The target is a DUF4468 domain-containing protein from Ignavibacteriota.

Target sequence: MKYIYFLLLLSGLVTAQTNTANWKPIYDAGGQSLYIDVEDLSRFTGDDVYVWARQKFSIPIVIETISEKIHYALTYYLINKKLQRYSMLEVIYYDEDFNVLKSFSYNRKSTNEGYQYNYPILKGSDVEMILNKCMEYIPNEKK

Starting nanobody, numbered sequentially rather than by an antibody scheme: DVQLQASGGGSVQAGGSLRLSCVASQNIRSFLGMGWYRQVPGSQRERVALIYDGTPSYAGSVEGRFTISRDNAKNSIYLQMNNLKPEDSAVYYCRATGFREYWGQGTQVTVSS

Co-folded model of the target and the binder:
Amino acid sequence: MKYIYFLLLLSGLVTAQTNTANWKPIYDAGGQSLYIDVEDLSRFTGDDVYVWARQKFSIPIVIETISEKIHYALTYYLINKKLQRYSMLEVIYYDEDFNVLKSFSYNRKSTNEGYQYNYPILKGSDVEMILNKCMEYIPNEKK
Amino acid sequence: DVQLQASGGGSVQAGGSLRLSCVASQNIRSFLGMGWYRQVPGSQRERVALIYDGTPSYAGSVEGRFTISRDNAKNSIYLQMNNLKPEDSAVYYCRATGFREYWGQGTQVTVSS
Repeated sequence: MKYIYFLLLLSGLVTAQTNTANWKPIYDAGGQSLYIDVEDLSRFTGDDVYVWARQKFSIPIVIETISEKIHYALTYYLINKKLQRYSMLEVIYYDEDFNVLKSFSYNRKSTNEGYQYNYPILKGSDVEMILNKCMEYIPNEKK
Repeated sequence: DVQLQASGGGSVQAGGSLRLSCVASQNIRSFLGMGWYRQVPGSQRERVALIYDGTPSYAGSVEGRFTISRDNAKNSIYLQMNNLKPEDSAVYYCRATGFREYWGQGTQVTVSS
């Protein structure tokens, strides 16, 4: 577990904790990229993995509800390893200058078990690659 | 919370140089991008320089004179400003974007003719 001491000295043996991302590439070529934050992934020994992904699009994306073109995205995934399904809990879209275009959050107060994972993981998809990369950092992976 | 501390401003004569620094309270590798903006009173903040994964970009008015750089070990970005002109006088702000947008307090640059 990595912590950065920054400007704070607390009483006793308390270590100051600062969330820091550790971005690792899944792909980065041709003006497009996909990275995941592998910091603290090892704690996800159960069926669920929570992970941030950041993406740069070589061809900016157009979505009906956003008038500007989307150049970057930051997505918080919930991925169930057993069911091979996932949900996007938070998505942030950015323009070319890193301005936020749209941000939305998924509220997970209470769900029936089968409904919290909205999408299947498709073969060849970015989410499949994301899960495979996550498994490199989780101790209960077979290998 | 993330804090950005900008420094290195001051007064110089035209043709002079300054180096601005921006220190982040957290690991700057966690940000989507970082950059420098400037503002003259009564005007909108304008982009000066951005850096994404080590790749810089510049506003046309400063290209060739200013250089943005990044030092991950010091959690810092820098703006080397050469051949300064009176129109470069402004408050310079560092910015980081990631999960949220963060701004530094700014540092004044004054270039006399």

All structures and binding changes here are computed predictions, not measurements.

## Position 26

In CDR1, the binder's Q26 only grazes target N19. Is Q26Y worth synthesizing for tighter binding? Probably not; predicted binding looks unchanged, and the starting design remains the running best. The tyrosine finds no lasting partner, while binder S30 trades packing on target A21 for a hydrogen bond to its backbone.

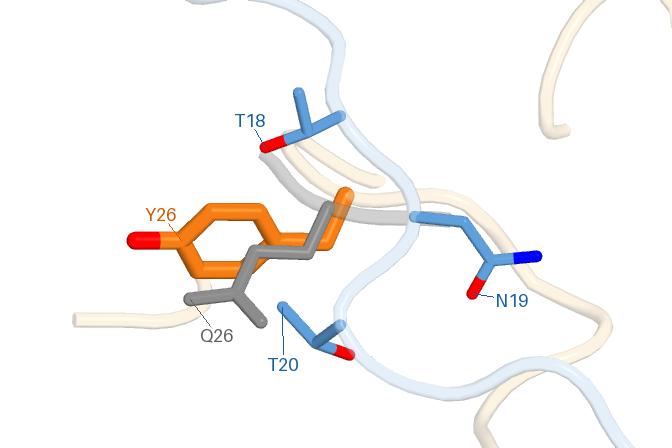
Q26Y beside target T18, N19 and T20, with the old side chain gray, the new one orange and target residues blue. These views use one predicted model apiece and draw its polar contacts as dashes; some don't hold up in repeat predictions, and the text doesn't count them.

## Positions 29, 32 and 99

Binder R29 brushes target W23 and R54, L32 packs against target Y72, Y94 and F98, and F99 in CDR3 rests on target W52 and L74. What does R29V/L32K/F99Y do to binding? It weakens predicted binding, and the mutant has no reliable pose. Burying a lysine's charge among aromatic rings is a plausible cost, though the other changes may contribute.

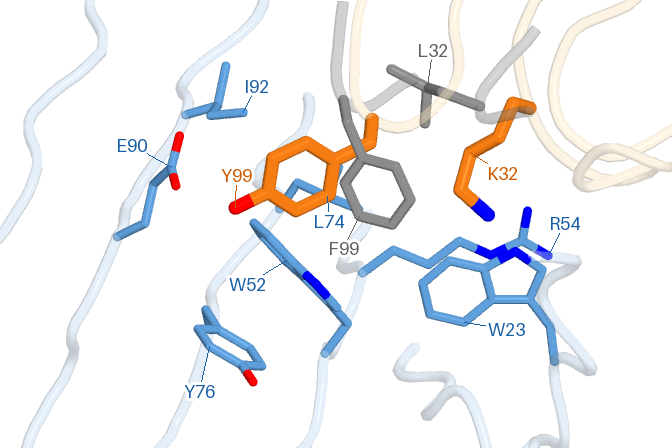
F99Y and L32K with target W23, W52, R54 and L74.

## Positions 31, 54 and 55

Binder F31 lightly touches target R54, while G54 and T55 in CDR2 make no steady contact. Does the binder attach better after F31L/G54N/T55S? Yes, it is predicted to, and this becomes the running best. L31 grazes target W23, S55 grazes target K56, and N54 has no regular partner. Binder R95 gains packing on target F98 as L32 loses it on target Y72. These modest differences do not clearly explain the gain.

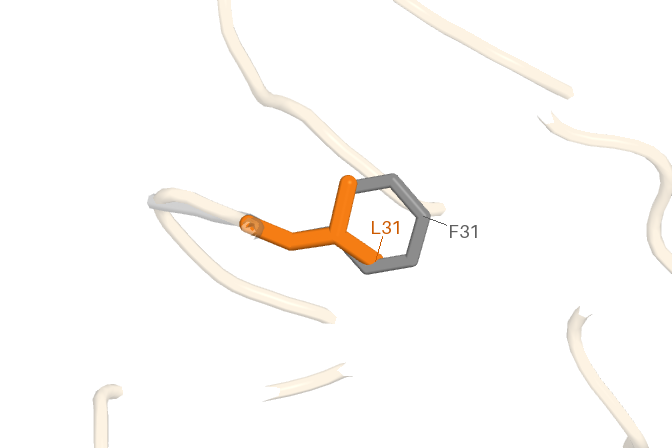
Close-up of the binder's F31L change.

## Positions 32 and 95

Binder L32 now lies against target R54, Y94 and F98. R95, in CDR3, packs on target F98 and hydrogen-bonds to target N99 and the backbone of D97 and F98. Does L32Y/R95Y bind less well than the running best? Yes, far less well in the prediction, with no dependable pose. Tyrosine probably cannot reproduce arginine's fan of hydrogen bonds, and a ring at 32 may also crowd the interface.

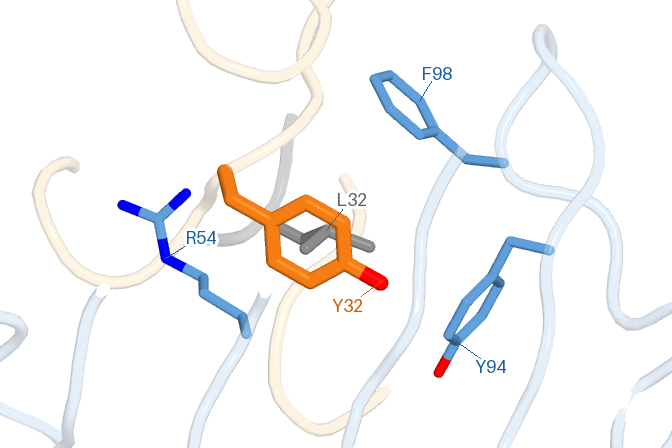
L32Y with target R54, Y94 and F98.

## Position 34

Binder M34 has no steady contact with the target. Is M34F worth making? Yes, likely so: predicted binding improves, and the change is carried forward. The new ring only skims target F98, but the pose shifts. Binder T97 gains packing on target Y94 and G98 a backbone hydrogen bond to it, while S30 loses its backbone bond to target W23. The benefit seems indirect, arising from how the binder sits.

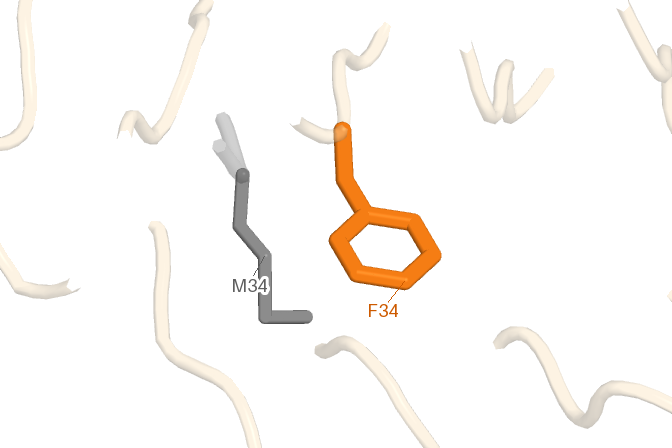
Close-up of the binder's M34F change.

## Positions 32, 50 and 95

Binder L32 contacts target R54, Y72, L74, Y94 and F98. L50 packs on target D97 and F98, and R95 bonds to the backbone of both while packing on F98. What does L32I/L50I/R95Y do to binding? It sharply weakens predicted binding, leaving no trustworthy pose. The two isoleucines keep the hydrophobic character of the leucines, so losing the arginine is the likelier cause.

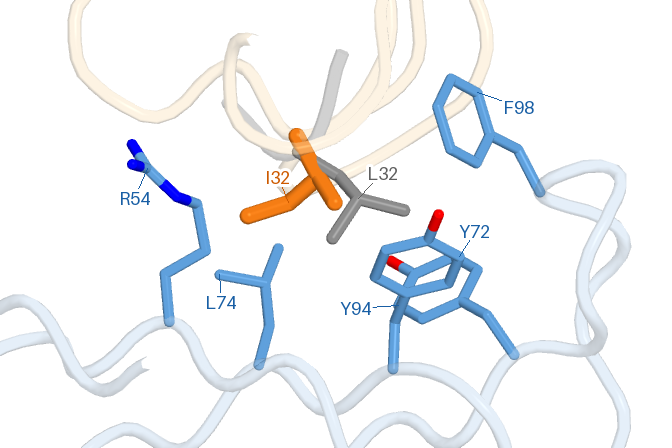
L32I with target R54, Y72, L74, Y94 and F98.

## Positions 34 and 95

Binder F34 just reaches target F98, and R95 still holds the target's backbone at D97 and F98. Does F34Y/R95Y attach better? No, it is predicted to attach far less well, and no convincing pose emerges. R95Y has now accompanied a large loss with different partners each time, which points to the arginine's importance without isolating it.

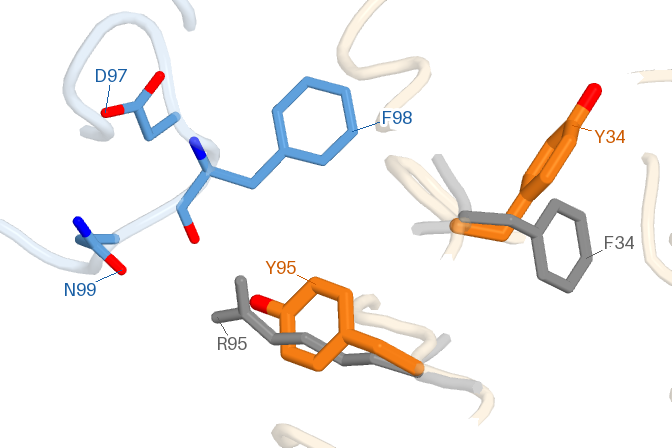
R95Y and F34Y with target D97, F98 and N99.

## Positions 29, 32 and 33

Binder R29 grazes target T20 and A21, G33 grazes target F98, and L32 sits against target R54, Y72, L74, Y94 and F98. Does R29E/L32I/G33A bind less well than the running best? No, it is predicted to bind better, and it takes over.

In a shifted pose, E29 brushes target W23, I32 packs on target W23, R54, L74 and F98, and A33 lays its methyl on target F98. Target W23 also gains a backbone bond from binder S30 and packing from F99. Binder L50 leaves target F98, and T97 and G98 let go of target Y94. A closer fit around the target's W23 may outweigh those losses, but no single change can claim the credit.

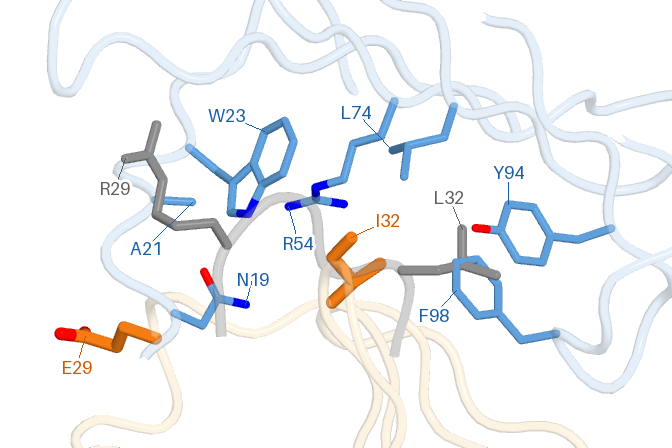
L32I and R29E with target A21, W23, R54, L74 and F98.

## Positions 32, 95 and 98

Binder I32 packs on target W23, R54, L74 and F98, R95 bonds to the target's D97 to N99 loop, and G98 has no steady contact. Is I32L/R95H/G98L worth synthesizing? No, it probably binds far worse, and its placement is uncertain. Leucine has served at 32 before, so suspicion falls on the other two: histidine lacks arginine's reach, and leucine at 98 may restrict a loop that glycine leaves flexible.

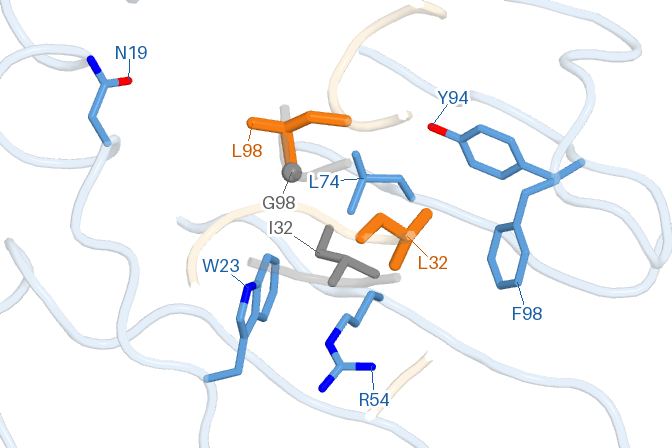
I32L and G98L with target W23, R54, L74, Y94 and F98.

## Positions 52 and 99

Binder Y52 hydrogen-bonds to target R54 and packs on target K56, Y72 and F98. Binder F99 lies against target W23, W52 and L74. What does Y52F/F99W do to binding? It greatly weakens predicted binding.

Yet contacts remain plentiful. F52 keeps the old packing, adds target R54 and Q55, and bonds to R54 through its backbone. W99 touches target V14, T18, W23 and W52 but leaves L74, and binder R95 loses its bond to target N99. Tryptophan may be too large for the phenylalanine's niche, although the contacts do not settle the cause.

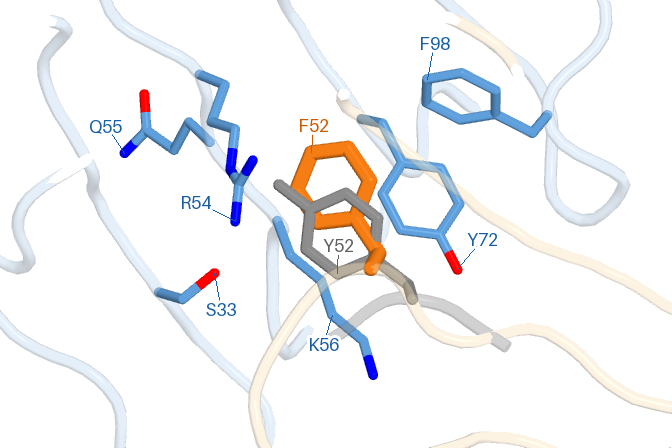
Y52F with target R54, Q55, K56, Y72 and F98.

## Positions 97 and 101

In CDR3, binder T97 packs on target F98, and E101 has no lasting contact. Does the binder attach better after T97A/E101D? Yes, by the prediction, and both changes stay. A97 keeps the packing on target F98, and D101 still has no partner. Binder G98 regains its backbone bond to target Y94, and Q26 packs and hydrogen-bonds with target N19. The shorter side chains may let CDR3 settle more comfortably.

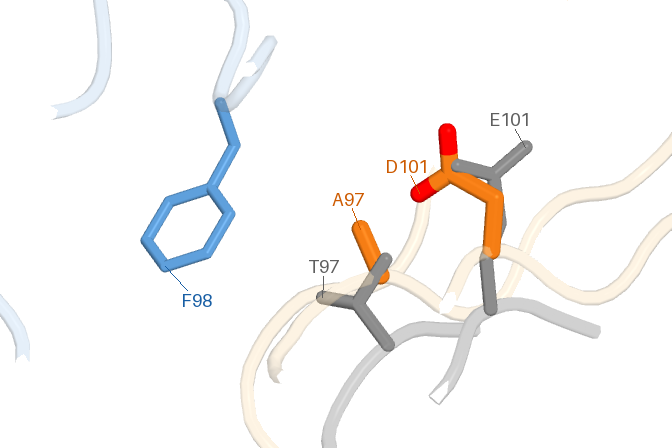
T97A and E101D with target F98.

## Positions 52 and 98

Binder Y52 still bonds to target R54 and covers target K56, Y72 and F98, while G98 bonds through its backbone to target Y94. Does Y52S/G98S bind less well than the running best? Yes, the modelled binding is weaker. S52 packs only on target Y72, and S98 merely brushes target Y94 and F98, without the hydrogen bond. Either loss could matter, and this pair cannot separate them.

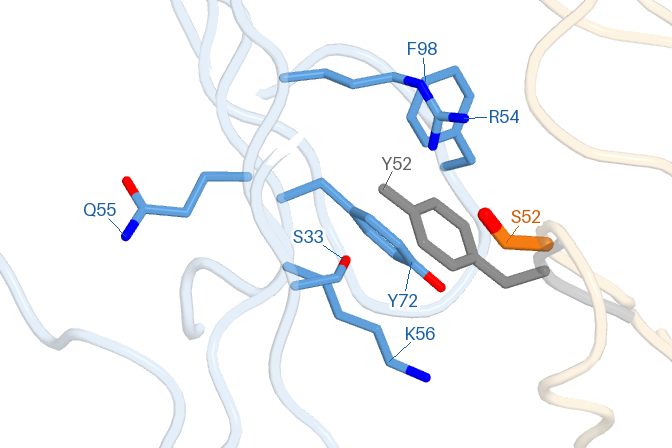
Y52S with target R54, K56, Y72 and F98.

## Positions 33, 50 and 100

Binder A33 packs on target F98, L50 packs on target D97, and R100 has no steady partner. Is A33K/L50R/R100V worth making? No, it is expected to bind much worse, and it finds no reliable pose. The target's acidic E96 and D97 might seem to invite positive charge, but long, charged side chains at 33 and 50 probably crowd the neighbouring F98.

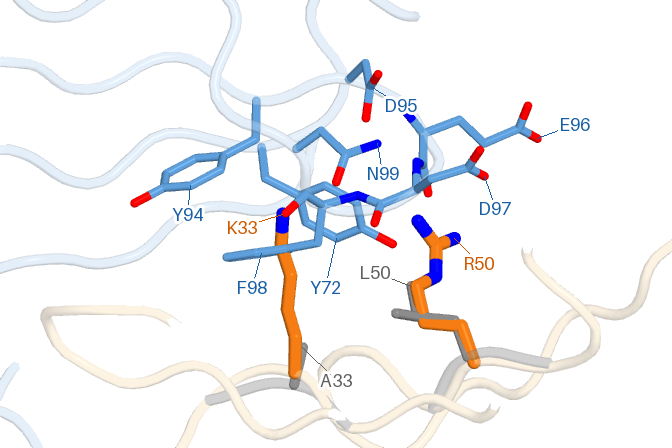
L50R and A33K with target Y72, E96, D97 and F98.

## Positions 53 and 100

Binder D53 forms a salt bridge with target R54 and packs on target Y35, although it also lies near the like-charged target D28. Binder R100 makes no regular contact. What does D53R/R100Y do to binding? Predicted binding falls steeply, with no credible pose. Reversing the charge at 53 would turn attraction to target R54 into repulsion, probably outweighing any relief near D28. The part played by R100Y is unknown.

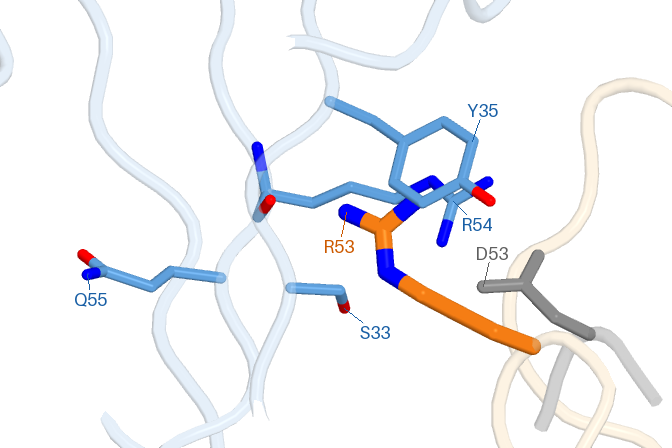
D53R with target S33, Y35, R54 and Q55.

## Positions 34 and 52

Binder F34 now has no steady contact, while Y52 retains its bond to target R54 and its packing on target K56, Y72 and F98. Does F34M/Y52S attach better? Yes, it is predicted to, and it becomes the running best.

M34 has no steady partner either, but S52 and I32 both make backbone hydrogen bonds to target R54. The binder's framework R47 gains packing and a salt bridge with target E96, while Q26 and S30 lose contacts with target N19. Removing bulk may let the backbones approach more closely. Since Y52S also appeared in a weaker mutant, that loss may have come from G98S, or serine may need M34 alongside it. The earlier benefit of F34 may likewise have depended on its surroundings.

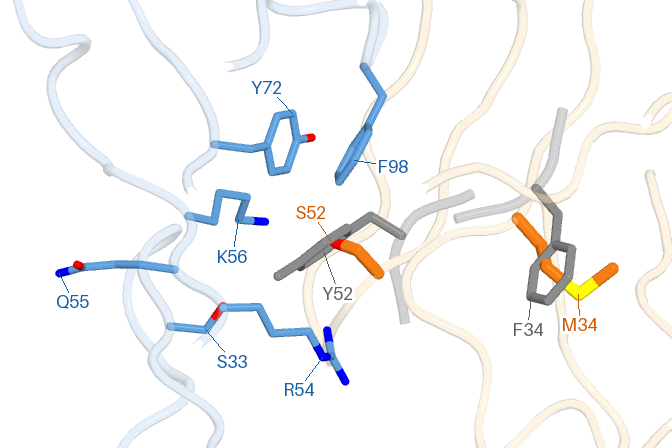
Y52S and F34M with target R54, K56, Y72 and F98.

## Positions 26 and 30

Binder Q26 brushes target T18 and N19, and S30 packs on target A21 and bonds through its backbone to target W23. Does Q26E/S30Y bind less well than the running best? Yes, far less well in the prediction. E26 has no steady contact, while Y30 keeps the serine's contacts and adds packing on target T18 and N19. The contacts do not explain so large a drop.

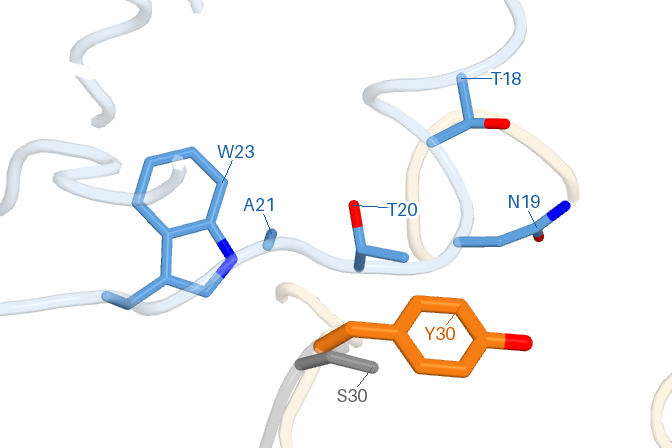
S30Y with target T18, N19, A21 and W23.

## Positions 30, 50 and 52

Binder S30 holds target A21 and W23, L50 packs on target Y72 and F98, and S52 makes a backbone bond to target R54. Is S30D/L50F/S52G worth synthesizing? No, it probably binds far worse, and no firm pose is found. A charge at 30, extra bulk at 50 or a looser backbone at 52 could each be responsible.

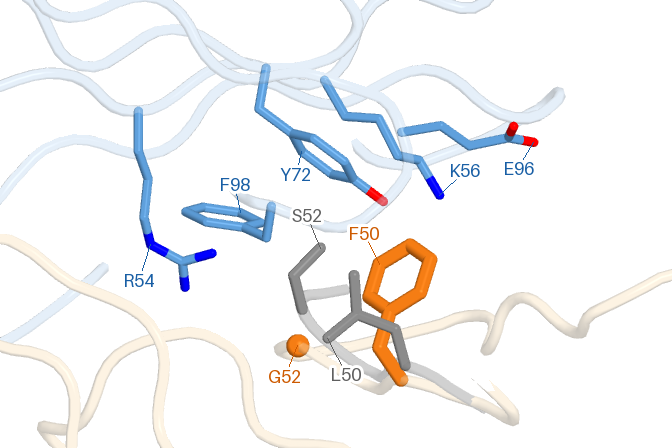
L50F and S52G with target R54, K56, Y72 and F98.

## What the target wants

The best design overall is the F34M/Y52S mutant, which carries R29E/F31L/L32I/G33A/Y52S/G54N/T55S/T97A/E101D relative to the start. It is predicted to bind far better than the starting nanobody, with a confidently modelled interface.

Final sequence: DVQLQASGGGSVQAGGSLRLSCVASQNIESLIAMGWYRQVPGSQRERVALISDNSPSYAGSVEGRFTISRDNAKNSIYLQMNNLKPEDSAVYYCRAAGFRDYWGQGTQVTVSS

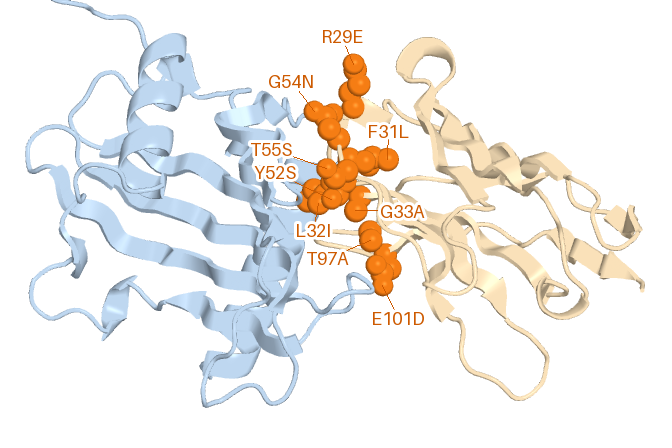
The final complex, with the target pale blue, the binder pale orange and side chains that differ from the start as orange spheres.

The predictions favor compact hydrophobic side chains around target F98, supplied by binder I32, A33, L50 and A97. Beside them, they favor phenylalanine at binder 99, against target W52, L74 and I92, and glycine at 98, whose backbone bonds to target Y94.

Polar contacts frame this core. Binder R95 bonds to the target's D97 to N99 loop, and every mutant replacing it fares far worse, though none replaces it alone. Framework R47 pairs with target E96 and D97, and Y37 bonds to the backbone of that D97. In CDR2, small polar residues are favored: S52 and S55 make backbone bonds to target R54 and K56, N54 bonds to target D28, and D53 now forms its salt bridge with target K56. In CDR1, S30 holds target A21 and W23.

The predictions argue against positive charge at binder 32, 33, 50 or 53, larger rings at 99, and replacing S30, R95 or G98. These cautions all come from combined changes, so they are firmer about the combinations than about any one residue.